Mutating a nanobody against a Phascolarctobacterium phage protein

The target was a phage protein from Phascolarctobacterium, possibly a single domain of it.

Target sequence: MAGLAKEFEQLGCWESATEEENIVIYGMDFEDEKVFIVFTDDMGKTPVDAKASLVAACYSEDDCFYWGKELENFAAWQHMCNEYKPGSSALLHALEVYELPKNKTK

Starting nanobody, numbered sequentially along the chain: QVQLQESGGGLVQAGGSLRLSCTASGRTSSIALTGWFRQAPGKEREFVATVLANGTSTDYADSVKGRFTISRDNAKNTVYLQMNSLKPEDTAVYYCAALGIQRGRGRSLSRYWGQGTQVTVSS

In silico complex, binder last:
């Protein structure tokens, strides 16, 4: 399967199957903050295109949604992971404050 | 579980407008994304629009950009699709879909679907 599985794994993300046979998700645990991040494409499916938008959703350990972010593409996530250690509080903060490049309104 | 109920479909003339609603009930705190898909007769279901649960981001299919607007009313657990400048090509059954964590399934995301609402645009 072409996709981003190796790329997510290399950045320290885990992979998980879903109820839908053709959909897997990627994620990362943040133990100190007791949350995890889940990555999908903008339709909630497996991210397979490095140039497409990437959605990050932050959840409590009790599976309650806290916040979500749209990343411009996979490279945006990669750049954060190059600056901060996987699973670190600094990485989570960078993601939480991330904003899409601003030059266009909605 | 999460249940989704669509409403607002109907028959409208080309150039007209309709507003679809999708109300979520059940374990709605797990929903990350809500959106709309549509399926015309003889075609595959296609993406229309989506919005993050915290309202910070929206996305649209190219065929509807500038004509359709997705929005969210958190107090009512309701997502809307405002459809303007409708064309006969927009005729389809419109489905609401939500994506959320399924309790008891680990870190798995589940997709929930509504029953669909028919939109017919006459020329």
């Amino acid at each position: 399967m072409a996709g981003l599985a190796k790329e997510f794994e290399q950045l320290g993300c885990w992979e998980s199957a879903t109820e839908e046979e053709n959909i897997v998700i990627y994620g990362m645990d943040f133990e100190d903050e007791k949350v995890f991040i889940v990555f999908t494409d903008d339709m909630g499916k497996t991210p397979v295109d490095a140039k497409a938008s990437l959605v990050a959703a932050c959840y409590s350990e009790d599976d309650c949604f806290y916040w979500g972010k749209e990343l411009e593409n996979f490279a945006a996530w990669q750049h954060m992971c190059n600056e901060y250690k996987p699973g670190s509080s600094a990485l989570l903060h960078a993601l939480e404050v991330y904003e899409l490049p601003k030059n266009k309104t909605k | 579980q999460v249940q989704l109920q669509e409403s607002g479909g109907g028959l409208v003339q080309a150039g007209g407008s309709l507003r679809l609603s999708c109300t979520a009930s059940g374990r709605t705190s797990s929903i990350a994304l809500t959106g709309w898909f549509r399926q015309a007769p003889g075609k595959e279901r296609e993406f229309v629009a989506t919005v993050l649960a915290n309202g910070t981001s929206t996305d649209y299919a190219d065929s509807v950009k500038g004509r359709f607007t997705i929005s969210r009313d958190n107090a009512k657990n309701t997502v809307y699709l405002q459809m303007n400048s409708l064309k006969p090509e927009d005729t389809a059954v419109y489905y609401c879909a939500a994506l959320g964590i399924q309790r008891g399934r680990g870190r798995s995301l589940s997709r929930y679907w509504g029953q669909g609402t028919q939109v017919t645009v006459s020329s």

All structures and binding outcomes were computational predictions, and none was measured.

Round 1 made A32I in CDR1 of the starting design, the initial reference, and gave a predicted loss. Ala32 had rested against the target's Tyr59 and Phe65. With isoleucine the nanobody could not be placed reliably, so no contacts were available to explain the loss.

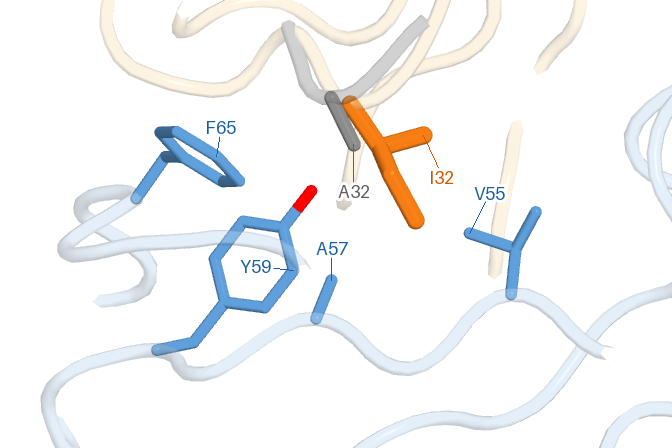
A32I near target Val55, Ala57, Tyr59 and Phe65, with the old side chain in gray, the new one in orange and target residues in blue. Only one of the repeated predictions is pictured each time, with dashes for its possible hydrogen bonds; some don't hold up in repeat predictions, and the text doesn't count them.

Round 2 combined A32I with A53W in CDR2 and scored below the reference. Both alanines had touched target Phe65, and the mutant's binding position was uncertain. Since A32I had already done this alone, little could be learned about the tryptophan.

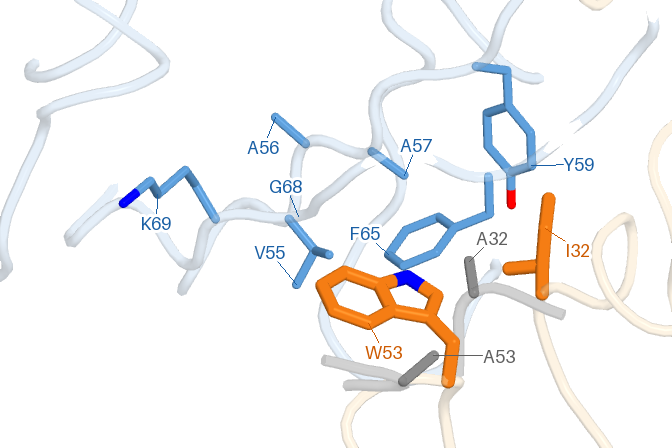
A53W and A32I near target Tyr59, Phe65, Gly68 and Lys69.

In round 3, S108L in CDR3 left the modelled interaction essentially unchanged. Ser108 had only grazed the target, whereas leucine lay against its Thr18 and Glu19, and the nanobody's Leu109 gained a backbone hydrogen bond to that glutamate. These polar neighbours may have offered a hydrophobic side chain little benefit, and the mutation was dropped.

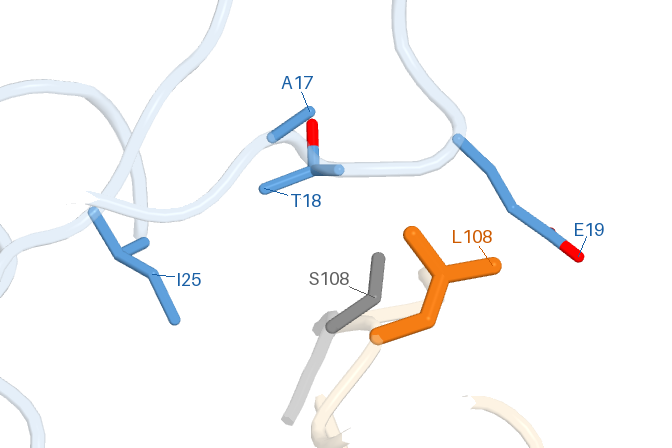
S108L beside target Ala17, Thr18, Glu19 and Ile25.

Round 4 tested A32F, and the modelled interaction became stronger. Phenylalanine kept alanine's contacts with target Tyr59 and Phe65 and also reached Thr40, Val55 and Ala57 on the target's strands. The flat ring probably filled a largely hydrophobic space that alanine left open and branched isoleucine fitted poorly. This design became the reference.

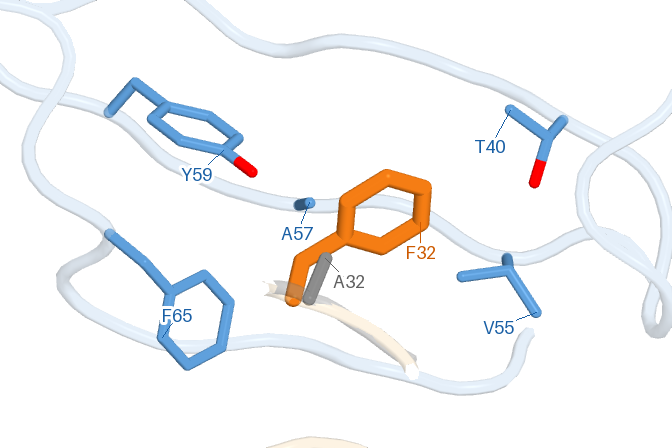
A32F among target Thr40, Val55, Ala57, Tyr59 and Phe65.

Round 5 introduced A53P in CDR2, for a large predicted loss. Proline still touched target Phe65, but the nanobody's adjacent Asn54 lost both its contact with that ring and its hydrogen bond to the backbone of target Gly68. Proline's restricted backbone may have bent the loop out of position.

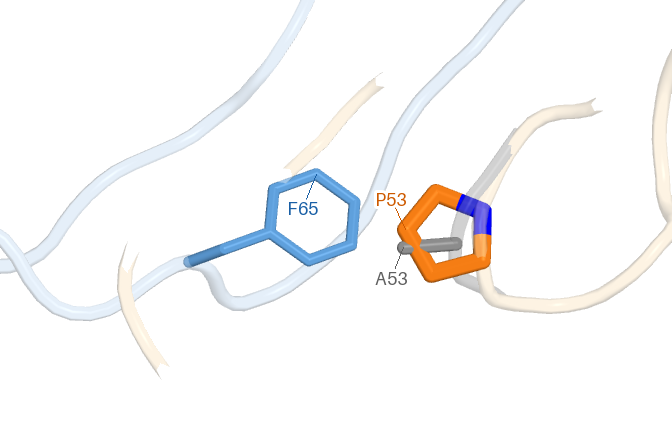
A53P beside target Phe65.

Round 6 paired S29K with F32W, both in CDR1, and scored far below the reference. Lys29 retained serine's backbone hydrogen bond to target Phe65 and added contact with Cys64, while Trp32 kept all of phenylalanine's partners and also reached target Gly44. The longer contact list did not explain the loss. Crowding by tryptophan was possible, but the two mutations were not separated.

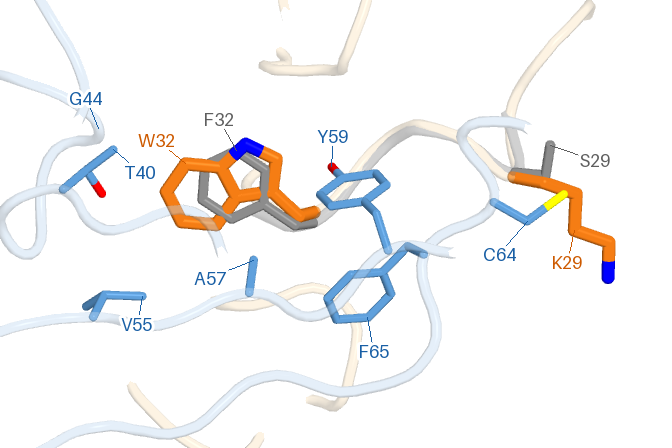
F32W and S29K near target Gly44, Val55, Tyr59, Cys64 and Phe65.

With I101H in CDR3, round 7 weakened the modelled interaction. Ile101 had met the target's Phe36, Tyr59 and Asp63; histidine kept the two aromatic partners and exchanged Asp63 for Val38. A polar ring was probably costly to bury on this mostly hydrophobic patch.

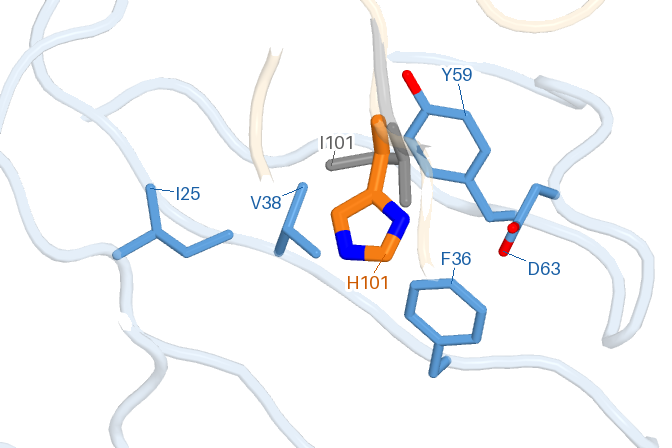
I101H near target Phe36, Val38, Tyr59 and Asp63.

Round 8 made T50Y in CDR2 and Q102P in CDR3, and the predicted loss was large. Tyr50 lay against target Asp42 without threonine's hydrogen bond to its backbone, and Pro102 gave up glutamine's hydrogen bond to target Glu19. The nanobody's Phe32 and Asn54 also lost contacts, although a few formed elsewhere. Either the added bulk or the stiffened loop could have shifted the fit.

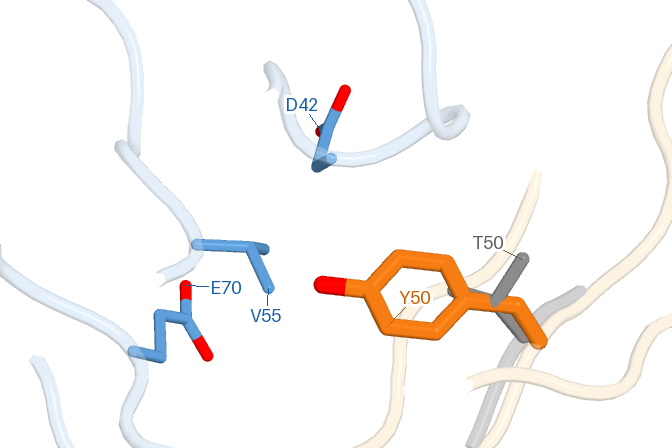
T50Y near target Asp42, Val55 and Glu70.

In round 9, R27H in CDR1 and L109S in CDR3 together scored below the reference. Arg27 had brushed target Asp62 and Asp63, and histidine made no lasting contact. Ser109 kept target Thr18 and formed a backbone hydrogen bond with Glu19, but lost leucine's contact with Ile25. Reduced hydrophobic contact or the removal of a positive charge near acidic residues could have been responsible.

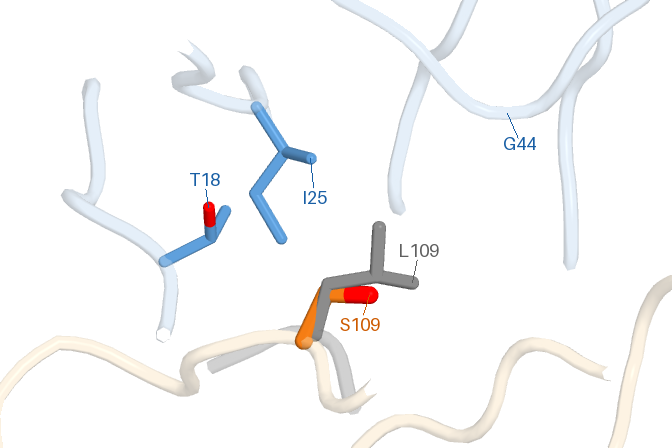
L109S near target Thr18, Ile25 and Gly44.

Round 10 tested F32I with S108T, and the modelled interaction became much weaker. The reference's Ser108 had hydrogen-bonded to the backbone of target Ala17, but the mutant had no dependable binding position to compare. Given round 1, isoleucine at position 32 was the likelier cause.

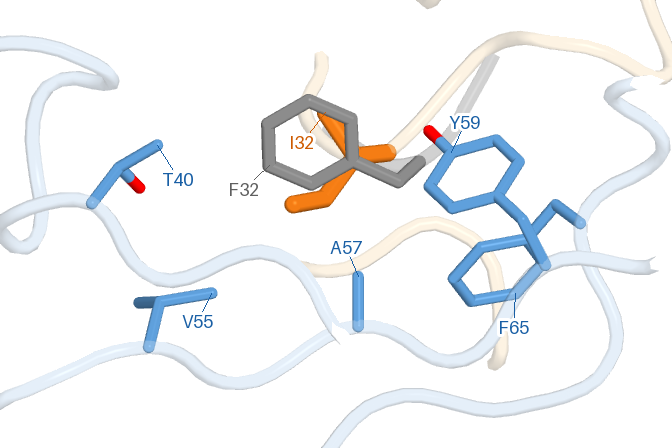
F32I among target Thr40, Val55, Ala57, Tyr59 and Phe65.

Round 11 made Q102K in CDR3 and scored level with the reference, which was retained. Lysine replaced glutamine's hydrogen bond to target Glu19 with a salt bridge. The charge pair may have repaid little more than the cost of displacing water.

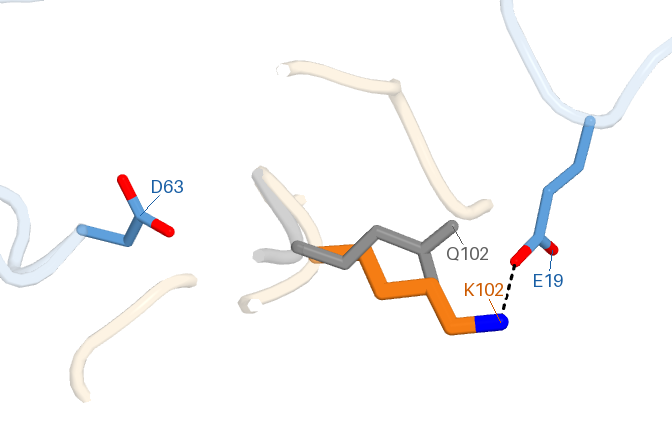
Q102K near target Glu19 and Asp63.

Round 12 combined N54D in CDR2 with I101F in CDR3, for a predicted gain. Asp54 kept asparagine's contact with target Phe65 and its hydrogen bond to the Gly68 backbone, though not its contact with Trp67. Phe101 left target Asp63 and spread across Ile25, Phe36, Val38 and Tyr59, with a backbone hydrogen bond to the tyrosine. A large nonpolar ring plausibly suited this patch better than isoleucine or histidine, but neither mutation was tested alone. Both entered the reference.

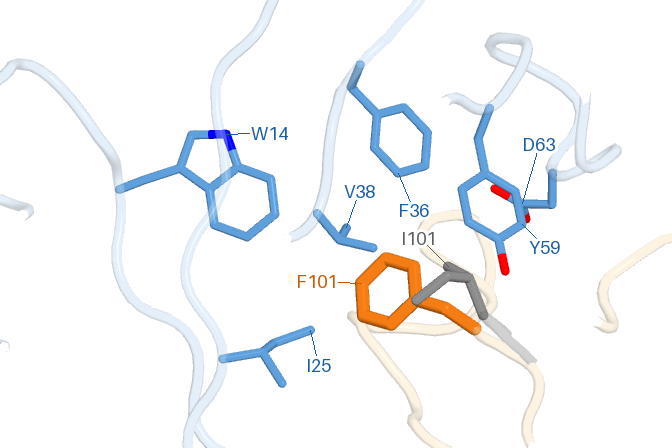
I101F near target Ile25, Phe36, Val38 and Tyr59.

In round 13, F32I and the reversion D54N scored far below the new reference, and the complex could not be modelled with confidence. Asn54 had been compatible with a defined interface earlier, whereas no Ile32 design had been, which again pointed to position 32.

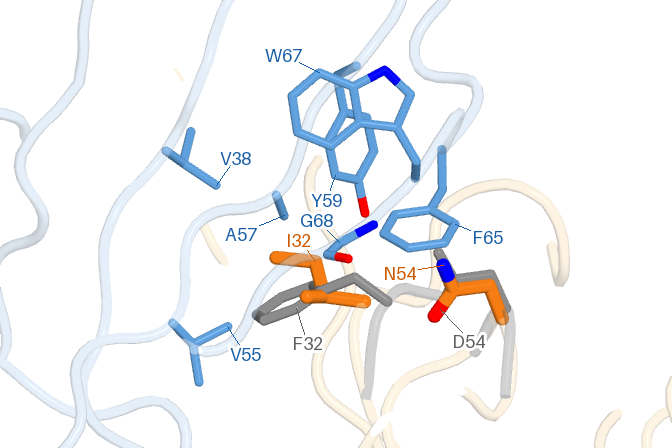
F32I and D54N near target Val55, Tyr59, Phe65, Trp67 and Gly68.

Round 14 made the reversion F32A and produced a large predicted loss. Alanine retained target Tyr59 and Phe65 but no longer reached Thr40, Val55 or Ala57, and the nanobody's framework Phe37 lost contact with target Met43. This single mutation showed how heavily the modelled interaction depended on Phe32.

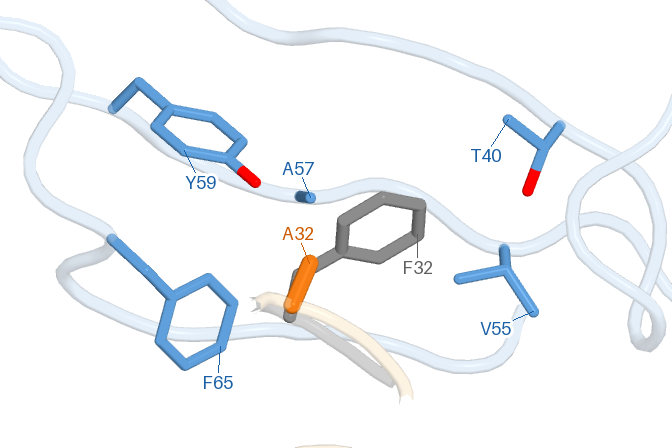
F32A among target Thr40, Val55, Ala57, Tyr59 and Phe65.

Round 15 introduced Q102E, with no clear predicted change, and it was not kept. Gln102 had by then only skimmed target Asp63, and glutamate lay more closely against it despite their like charges. As lysine had also been neutral, charge seemed to matter little at this position.

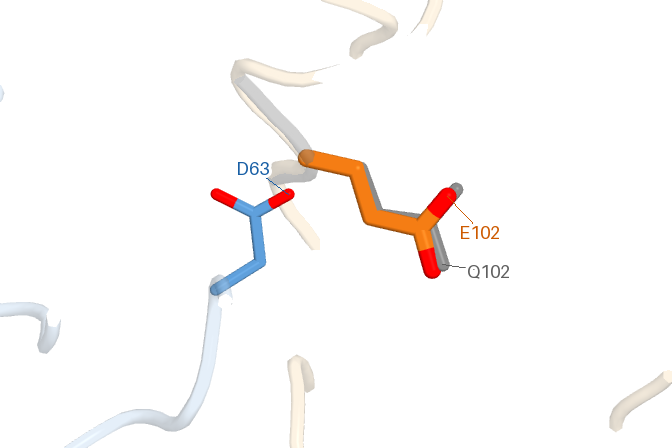
Q102E beside target Asp63.

Round 16 paired L52H in CDR2 with R111I in CDR3, and the modelled interaction weakened sharply. Leu52 had lain on target Gly68 and Lys69, while Arg111 had formed a salt bridge with target Glu20 and hydrogen bonds to the backbone of Met43 and Gly44. Isoleucine could supply none of those polar bonds, but with the mutant's placement uncertain and both residues changed, the cause remained open.

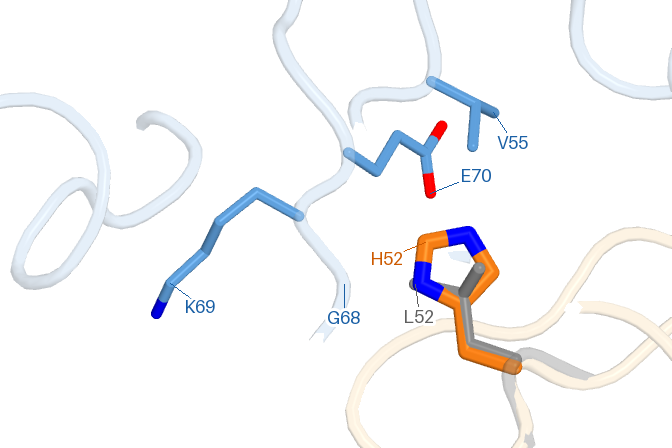
L52H near target Val55, Gly68, Lys69 and Glu70.

Round 17 made G104R and S108T in CDR3 and scored above the reference. Arg104 preserved glycine's backbone hydrogen bond to target Asp63, lay along Asp62 and Asp63, formed a salt bridge with Asp62 and hydrogen-bonded to the Glu61 backbone. Ser108 had scarcely met target Glu19, and threonine made no consistent contact in this model. A positive side chain on this acidic loop was the more plausible source of the gain, though it was not isolated. Both mutations were carried forward.

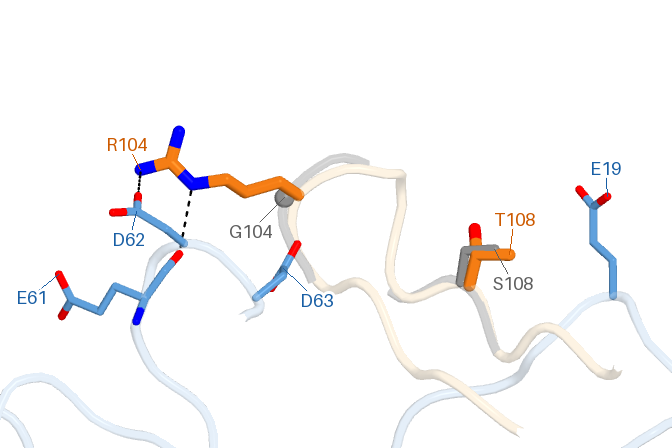
G104R and S108T near target Glu19, Glu61, Asp62 and Asp63.

In round 18, T58K in CDR2 and L109Q in CDR3 gave a large predicted loss. Thr58 had been at the fringe of target Glu70 and Lys106, and lysine found no regular partner. Gln109 traded leucine's contact with target Ile23 for hydrogen bonds to Glu20 and the Gly44 backbone, while the nanobody's Arg111 lost its own bond to Gly44 and its Phe32 lost target Val55. Together with round 9, this suggested a preference for a hydrophobic residue at 109, although both tests included a second mutation.

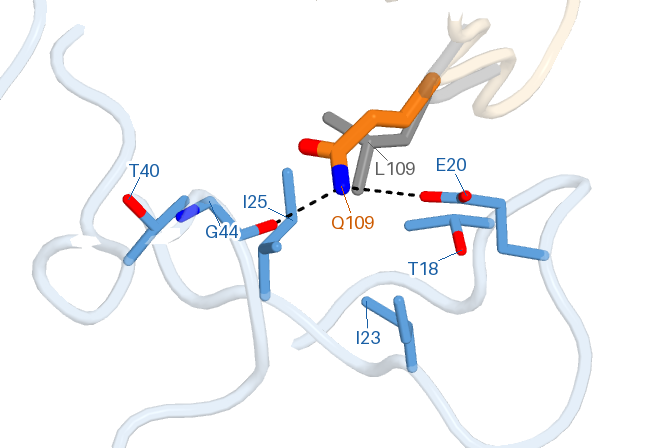
L109Q near target Thr18, Glu20, Ile23 and Gly44.

Round 19 tested T58P in CDR2, and the modelled interaction became stronger. Proline made no persistent contact with the target, and the nanobody's Ser57 and Asp54 lost, respectively, a hydrogen bond to target Glu70 and a contact with target Trp67. The contacts therefore did not account for the gain, which may have come from a stiffer backbone. The mutation was kept.

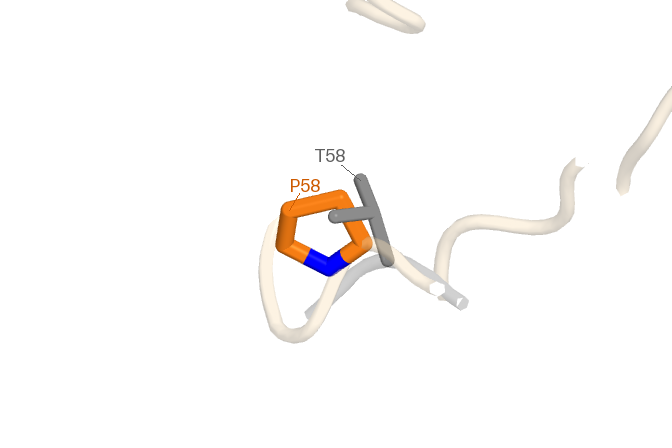
T58P, with no target residue close enough to be drawn.

The round 19 design was the best overall. It carried A32F, N54D, T58P, I101F, G104R and S108T, scored far above the starting nanobody and had a confidently predicted interface.

Final sequence: QVQLQESGGGLVQAGGSLRLSCTASGRTSSIFLTGWFRQAPGKEREFVATVLADGTSPDYADSVKGRFTISRDNAKNTVYLQMNSLKPEDTAVYYCAALGFQRRRGRTLSRYWGQGTQVTVSS

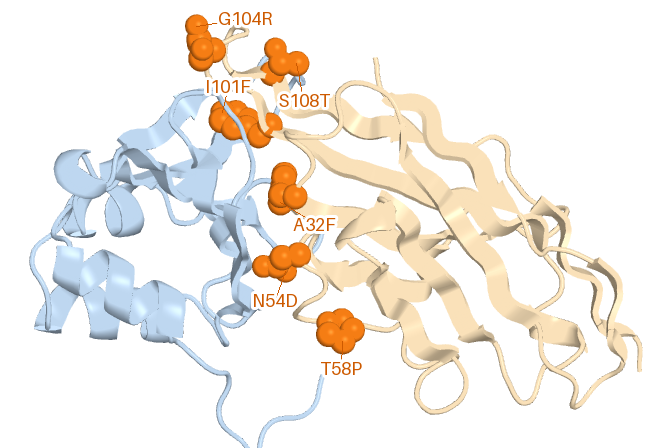
The final complex, with the target in pale blue, the nanobody in pale orange and the side chains that differ from the start as orange spheres.

Overall, the predictions favored phenylalanine on two hydrophobic patches of the target. The best supported was nanobody Phe32, against target Thr40, Val55, Ala57, Tyr59 and Phe65; the other, gained in a double mutant, was Phe101 against target Ile25, Phe36, Val38 and Tyr59. Around them, the best model placed nanobody Arg103, Arg104 and Arg111 in salt bridges with target Asp29, Asp62 and Glu20, respectively. It also kept nonpolar Leu52 and Leu109, and a small Ala53 beside Asp54, which hydrogen-bonded to the target backbone. Proline was favored at nanobody position 58, while charge swaps at 102 and leucine at 108 made little difference. The predictions argued against alanine or isoleucine at 32, proline at 53 and histidine at 101. On the weaker evidence of double mutants, they also disfavored tryptophan at 32, tyrosine at 50, proline at 102, polar residues at 52 or 109, and removal of Arg111.